# Tuning a nanobody against a common bean protein

The target is a bifunctional inhibitor/plant lipid transfer protein/seed storage helical domain-containing protein from Phaseolus vulgaris.

Target sequence: MVWPTRLSEGQMPASCDEYNPLFSPCVPYLVNPDFGIPSPRCCAGAAQVFGKANNPAAIQKLCTCLVVTMPSLSFKPQKLTQLSAACKIKLLFPIDKCIKA

Starting nanobody: QVQLQESGGGLVQAGGSLRLSCAASGISSLGLMVAWYRQTPGKQRERIAIIDEEERTSYVDSVKGRFTISRDDAKNTMYLQMNSLIPEDTAVYYCNLVRLLGGRLRNFWGRGTQVTVSS

Predicted complex (target, then binder):
Amino acid sequence: MVWPTRLSEGQMPASCDEYNPLFSPCVPYLVNPDFGIPSPRCCAGAAQVFGKANNPAAIQKLCTCLVVTMPSLSFKPQKLTQLSAACKIKLLFPIDKCIKA
Amino acid sequence: QVQLQESGGGLVQAGGSLRLSCAASGISSLGLMVAWYRQTPGKQRERIAIIDEEERTSYVDSVKGRFTISRDDAKNTMYLQMNSLIPEDTAVYYCNLVRLLGGRLRNFWGRGTQVTVSS
């Protein structure tokens, strides 16, 4: 896949900036089929990101940011749905609905 | 401001080896993830090797055991050691890095270097 670096960066909403520092350590896990577990930094950031998604508006915002990010990074949808279990994070919303919507 | 420059490509006979380098300038560190991609004419770029900040690696099956990705954060440089080359490895090779800059994830790409493996 050709990575359209300019287009991908120009399409990222500014509202996603609160998630990026926390979630970015998860990028290698999410984009790579061979990485079997997330890093400790990924899990720490994911716990904070998922904790912020504690109401319908916050969940919708997180879903939007994930959907915008997937094409530019070749996200593996299965890795995203597996992330909370792999980090042992209690998830309070069905994250699979973000990636299937 | 950020620039990636590949080097070390060229013509090599089947069974030979090459070491590609990718030097990054305009940044203080390589960041979250560095990768090598390759592209043949008429096809999309394929990510063939990846290494993260903890030096965990992954490879596509076609290069496993033959190629080794590495990073030298002190020199802001990443490498791809390519051994046991075959004609099917002929492609333009691109380095890629992903960094968090100003709160945003940024992809950076090199210009590419040609690798040609003769039979």
């Amino acid at each position: 896949m050709v990575w359209p670096t300019r287009l991908s960066e120009g399409q990222m909403p500014a509202s996603c900036d609160e998630y990026n520092p926390l979630f970015s350590p998860c990028v290698p896990y999410l984009v790579n089929p061979d990485f079997g577990i997330p890093s400790p930094r990924c899990c720490a950031g994911a716990a904070q990101v998922f904790g912020k998604a504690n109401n319908p508006a916050a969940i919708q915002k997180l879903c939007t940011c994930l959907v915008v990010t997937m094409p530019s990074l070749s996200f593996k949808p299965q890795k995203l749905t597996q992330l909370s279990a792999a980090c042992k994070i209690k998830l309070l919303f069905p994250i699979d609905k973000c990636i299937k919507a | 401001q950020v620039q990636l420059q590949e080097s070390g490509g060229g013509l090599v006979q089947a069974g030979g080896s090459l070491r590609l380098s990718c030097a990054a300038s305009g940044i203080s560190s390589l960041g979250l993830m560095v990768a090598w991609y390759r592209q043949t004419p008429g096809k999309q770029r394929e990510r063939i090797a990846i290494i993260d900040e903890e030096e965990r690696t992954s490879y596509v099956d076609s290069v496993k055991g033959r190629f080794t990705i590495s990073r030298d954060d002190a020199k802001n440089t990443m490498y791809l050691q390519m051994n046991s080359l075959i004609p099917e490895d002929t492609a333009v090779y691109y380095c890629n890095l992903v960094r968090l800059l100003g709160g945003r994830l940024r992809n950076f790409w090199g210009r590419g270097t040609q690798v040609t493996v003769s039979s």

The site combines a helical face, including target residues D17, N20, S24, V27, P28, V31, R41 and L73, with loops around E9 to P13 and N32 to S39. The binder's CDR1 lies against the helical face, CDR2 meets the later loop, and CDR3 reaches toward the earlier one. Residues are numbered sequentially along each chain, without an antibody numbering scheme.

All structures and binding outcomes here are computed predictions, and none has been measured. Each variant changes the binder and is compared with the reference, the best design so far.

## 1. E53→S

In CDR2, E53 forms a salt bridge with the target's R41. Replacing it with serine is predicted to be harmless. S53 holds no steady contact, but the pose shifts and the binder's E54 engages target S39 and R41, which may compensate. The starting design remains the reference.

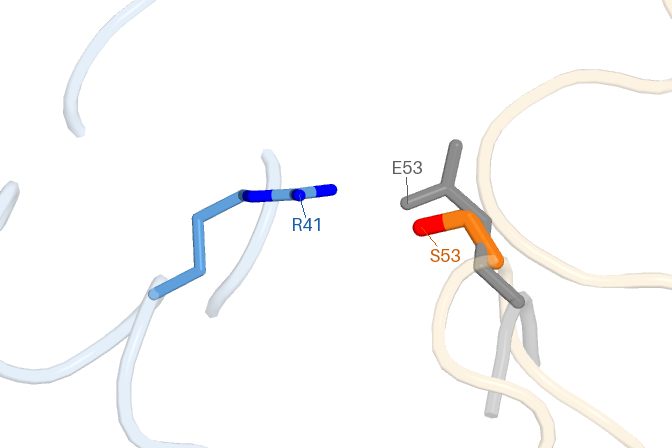
E53→S near target R41, with the old side chain in gray, the new one in orange and the target in blue. In every panel, a dashed line is a polar contact in that particular model; the discussion ignores those that don't recur across predictions.

## 2. Y59→E

Y59, also in CDR2, only grazes the target's D34. With glutamate here, predicted affinity holds steady and the reference stays. E59 is just as peripheral, probably too loosely engaged for the like charges to matter.

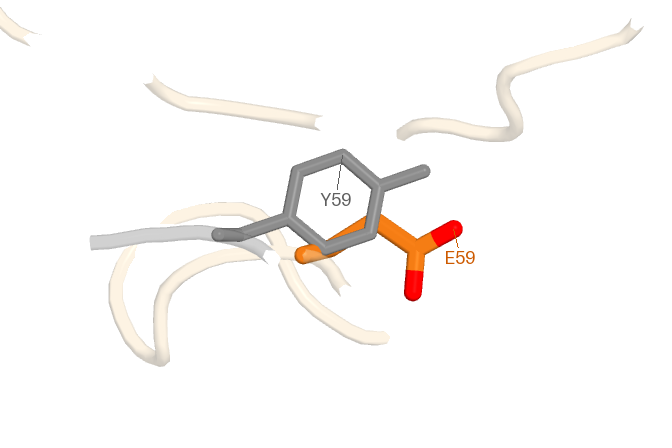
Y59→E, with no target residue close enough to be drawn.

## 3. E53→F, S58→A and R104→K

Besides replacing E53, this variant alters S58 in CDR2, which hydrogen-bonds to target N32 and D34, and R104 in CDR3, which bonds to target M12's backbone. The trio comes out level in the prediction and is not kept.

In a shifted pose, F53 rests on target P25, P28 and R41, A58 on D34 and F35, and K104 on S72. Packing may be standing in for the lost polar contacts.

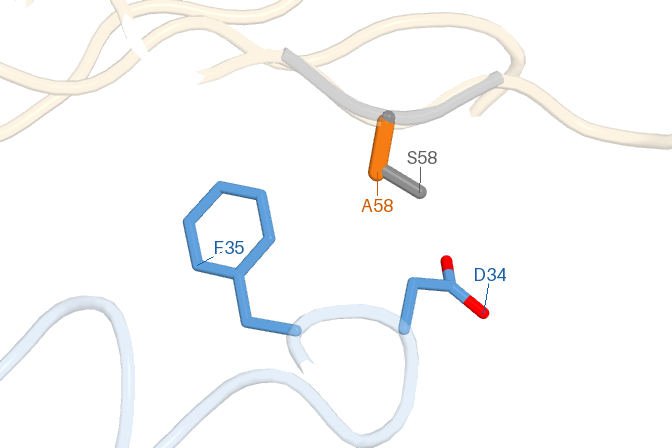
S58→A beside target D34 and F35, with the old binder laid onto the new pose.

## 4. S58→F

S58 both hydrogen-bonds to the target loop and packs against its D34 and F35. Phenylalanine is expected to neither help nor hurt, so the reference stands. The ring settles against target N32, suggesting that the serine's hydrogen bonds are dispensable.

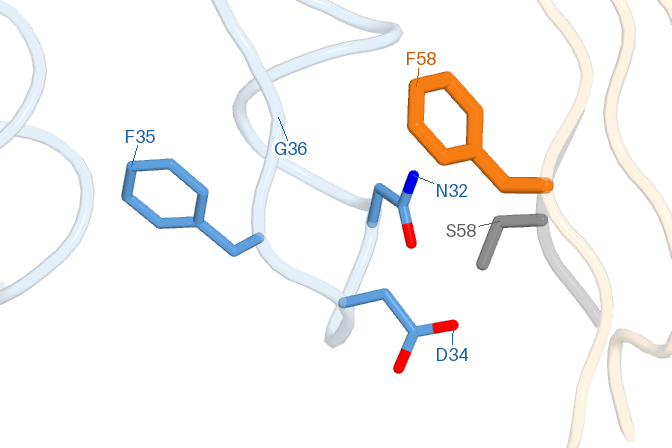
S58→F among target N32, D34, F35 and G36.

## 5. T57→I, R104→N and N107→H

T57 in CDR2 brushes target F35. In CDR3, R104 lies on target M12, and N107's backbone bonds to target E9. Predicted affinity is essentially unchanged, and the changes are dropped.

The pose moves, with I57 still marginal and H107 out of steady contact. N104 bonds to target S72 and the backbone of G10, perhaps offsetting the lost bonds.

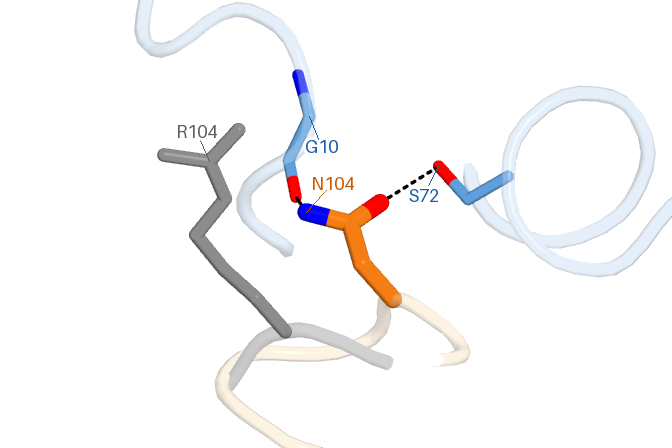
R104→N near target G10 and S72, with the old binder laid onto the new pose.

## 6. R56→H, T57→F and S58→N

R56 packs on target F35 and S39 and bonds to the backbone of I37. Its CDR2 neighbors T57 and S58 face the same loop. Changing all three is predicted to be harmful, and the reference stays.

The variant cannot be placed with confidence. Histidine may lack the reach for arginine's contacts, but no variant tests that change alone.

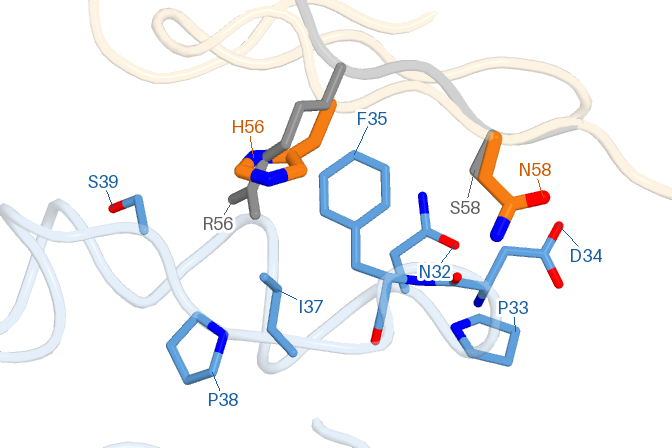
S58→N and R56→H along target N32 to F35 and I37 to S39, with the variant laid onto the earlier pose.

## 7. G103→I

G103 in CDR3 hydrogen-bonds to target N20 through its backbone. Isoleucine ties with the reference by the score and is not adopted. It packs on target M12 while the N20 bond disappears, which looks like an even trade.

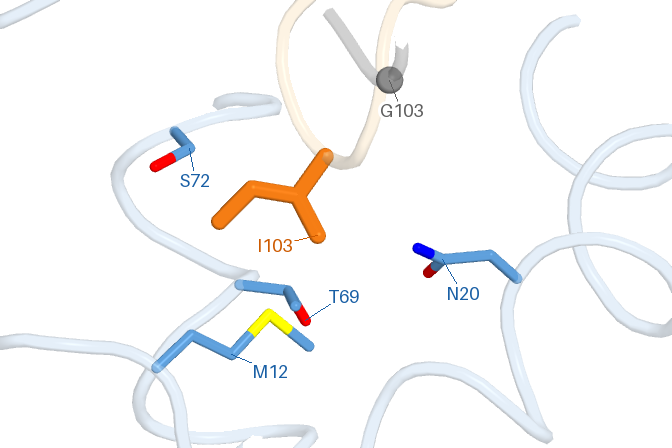
G103→I with target M12, N20, T69 and S72, the old binder laid onto the new pose.

## 8. I50→V, T57→N and L105→R

I50 in CDR2 lightly touches target V31 and N32, T57 skims F35, and L105 in CDR3 packs on S24. Predicted affinity falls, so the variant is set aside.

No reliable pose emerges. Arginine's charge may suit the uncharged surface around target S24 poorly, though either CDR2 change could also be responsible.

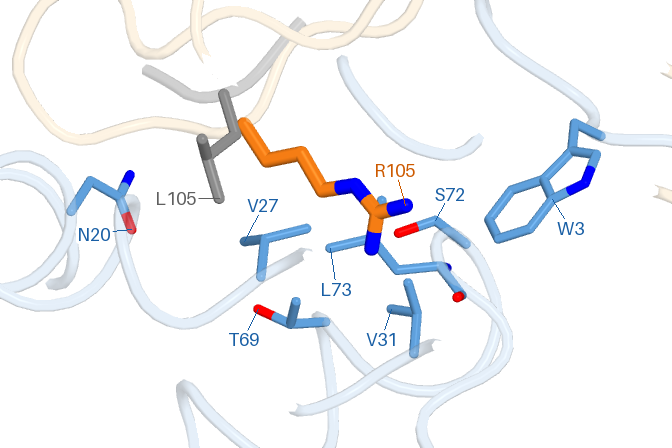
L105→R near target N20, V27, V31 and L73, with the variant laid onto the earlier pose.

## 9. E53→W, R104→Y and R106→A

These three charged residues contact target R41, M12 and E9, respectively. The variant comes out behind in the prediction and is discarded.

Its placement is uncertain, so contacts offer no explanation. It does add two bulky rings and remove two positive charges near the target's acidic E9 and D17, and either could contribute.

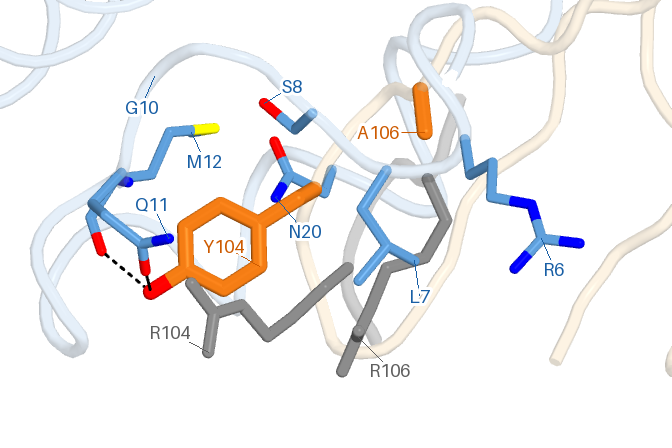
R104→Y and R106→A near target R6 to S8, G10 to M12 and N20.

## 10. R104→H

R104 packs against target M12 and bonds to its backbone. The change to histidine is predicted to be harmless, leaving the reference in place. H104 merely brushes target G10, so the arginine's hold on M12 seems to count for little.

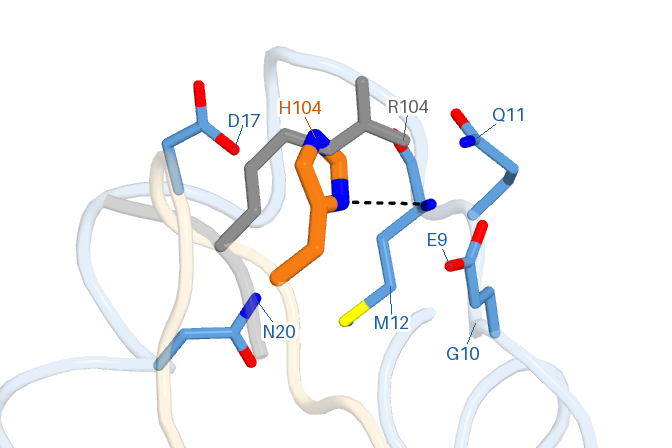
R104→H near target E9 to M12, D17 and N20.

## 11. L32→Y, I50→R and R104→Q

L32 in CDR1 sits on target S24, I50 at the edge of V31 and N32, and R104 on M12. The combination is far inferior by the score and is rejected.

There is no trustworthy pose to inspect. Since position 104 tolerates several replacements, crowding by the larger Y32 or R50 is a plausible, unproven cause.

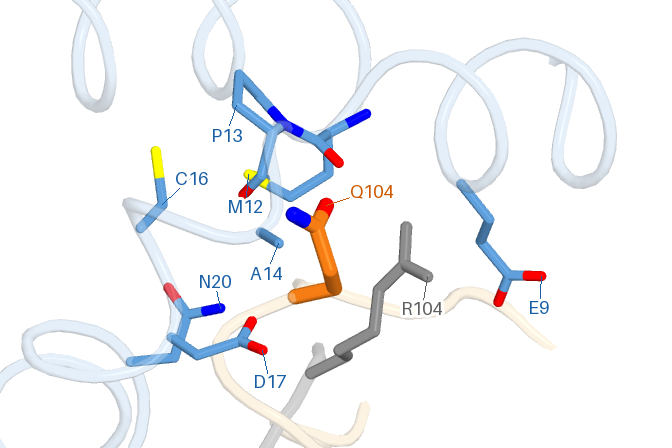
R104→Q near target E9, M12, D17 and N20, with the variant laid onto the earlier pose.

## 12. G103→R

G103 offers target N20 a backbone hydrogen bond and has no side chain. With arginine, predicted affinity rises, and this variant becomes the reference.

The pose shifts, and R103 keeps the N20 bond while packing on target D17 and P21. Unlike isoleucine, it adds contact without giving up that bond, and its charge probably suits the acidic D17 and E18.

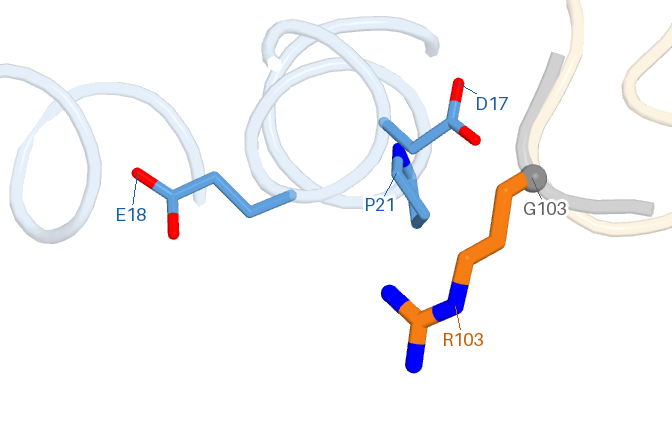
G103→R beside target D17, E18 and P21.

## 13. R104→K

In the new reference, R104 forms a salt bridge with target D17. Lysine makes no real difference to predicted affinity and is not adopted here. K104 forms the same bridge, so either cation appears adequate.

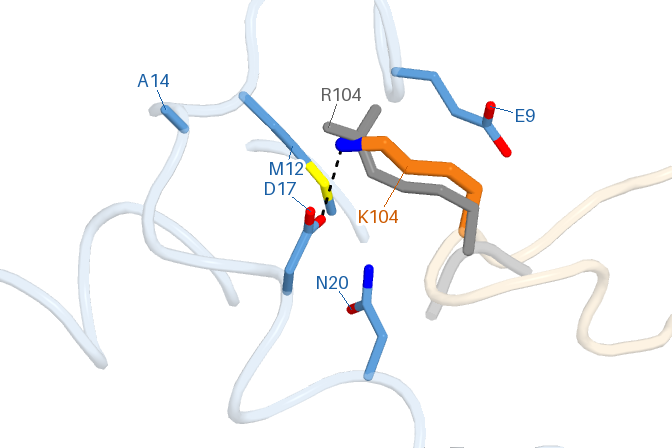
R104→K with target E9, M12, A14, D17 and N20.

## 14. M33→D

M33 in CDR1 packs on target P28 and V31. Aspartate is expected to hurt badly, and methionine stays. The model finds no dependable pose. The likely reason is that a short, charged side chain cannot cover this nonpolar patch and is costly to bury there.

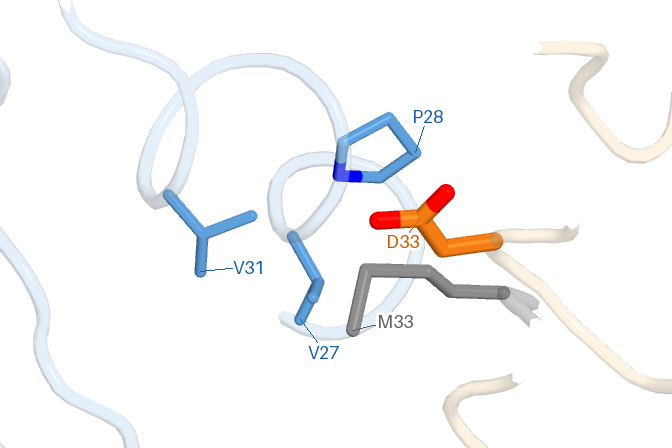
M33→D facing target V27, P28 and V31.

## 15. L105→W

L105 rests on target S24. Tryptophan is predicted to be helpful and joins R103 in the reference.

As the pose adjusts, W105 spans target V27, T69, S72 and L73, and the backbone of binder G102 bonds to target Q11. The broad ring probably covers helical surface that leucine leaves open, outweighing R103's lost packing on target D17.

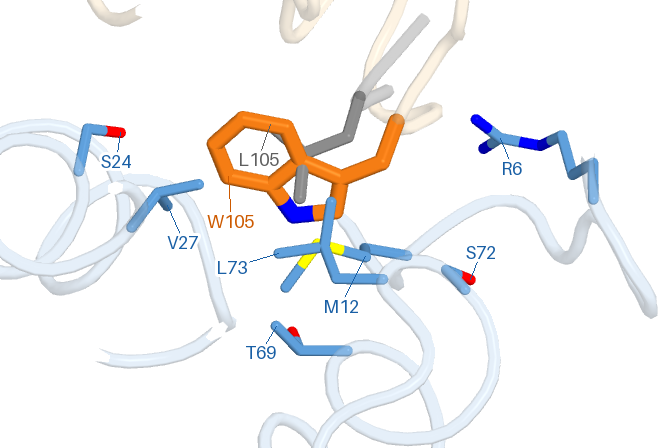
L105→W among target S24, V27, T69, S72 and L73, with the old binder laid onto the new pose.

## 16. R106→D

By now R106 in CDR3 has no steady contact with the target. The aspartate variant comes out far behind in the prediction and is dropped.

D106 only skims target L7, and binder G102 loses its bond to Q11. That seems too little to explain so large a fall. Repulsion from the target's E9, or an altered CDR3 shape, may contribute.

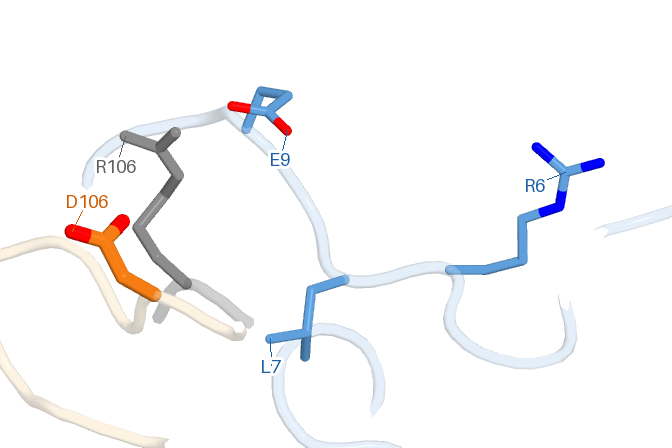
R106→D near target R6, L7 and E9.

## 17. L32→V

The binder's L32 packs on target S24. Valine is superior by the score and is carried forward. Though smaller, V32 touches both S24 and V27, suggesting that a compact, branched side chain fits this helix more snugly.

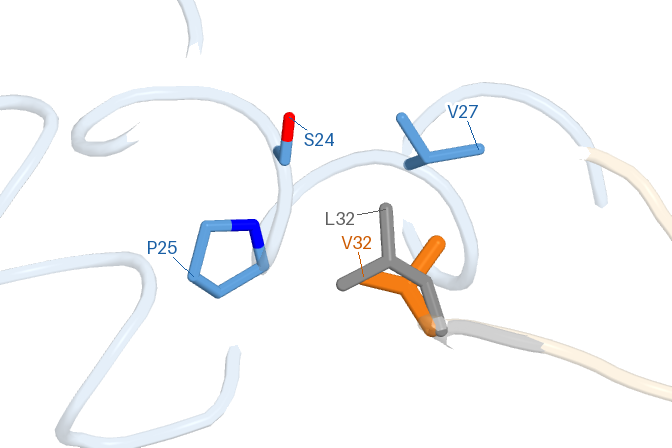
L32→V against target S24, P25 and V27.

## 18. I50→S, S58→T and R104→K

I50 now packs on target N32 and F35. S58 touches F35 and bonds to D34's backbone, while R104 lies on Q11 and bonds to E9's backbone. Predicted affinity rises, and all three changes enter the reference.

S50 hydrogen-bonds to target N32, T58 packs on D34 and F35, and K104 rests on G10. Binder M33 trades target V31 for N32 and F35, perhaps using room freed at position 50. R104→K was neutral in an earlier reference, which hints at the CDR2 pair, but no single change can be credited.

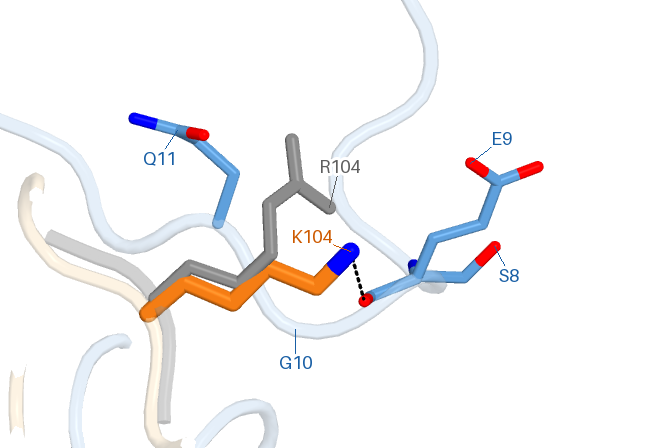
R104→K beside target S8, E9, G10 and Q11.

## What this target wants

The best design carries L32→V, I50→S, S58→T, G103→R, R104→K and L105→W. It comes out far ahead of the start in the prediction, with a confidently modelled interface.

Final nanobody: QVQLQESGGGLVQAGGSLRLSCAASGISSLGVMVAWYRQTPGKQRERIASIDEEERTTYVDSVKGRFTISRDDAKNTMYLQMNSLIPEDTAVYYCNLVRLLGRKWRNFWGRGTQVTVSS

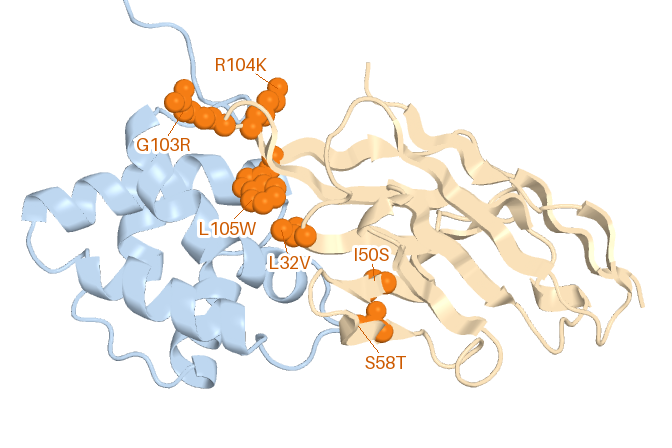
The final complex, with the target in pale blue, the binder in pale orange and the changed side chains as orange spheres.

On the helical face, the predictions favor nonpolar side chains of fitting size. A compact valine at binder position 32 covers target S24, V27 and P28, methionine at 33 lies on P28, N32 and F35, and tryptophan at 105 bridges S24, V27 and L73. They also favor arginine at 103, which finishes with a salt bridge to target D17 and a backbone bond to M12.

Along the target loop from N32 to S39, the best modelled arrangement uses small hydroxyl-bearing residues at binder positions 50 and 58 and retains R47, D52, E54 and R56, though none of those four is tested alone. Positions 53, 59 and 104 appear tolerant.

The clearest thing to avoid is aspartate at binder position 33 or 106, each predicted to be very harmful alone. Bulky residues at 32 and 50, arginine at 105 and replacement of R56 also deserve caution, although that evidence comes only from combined changes.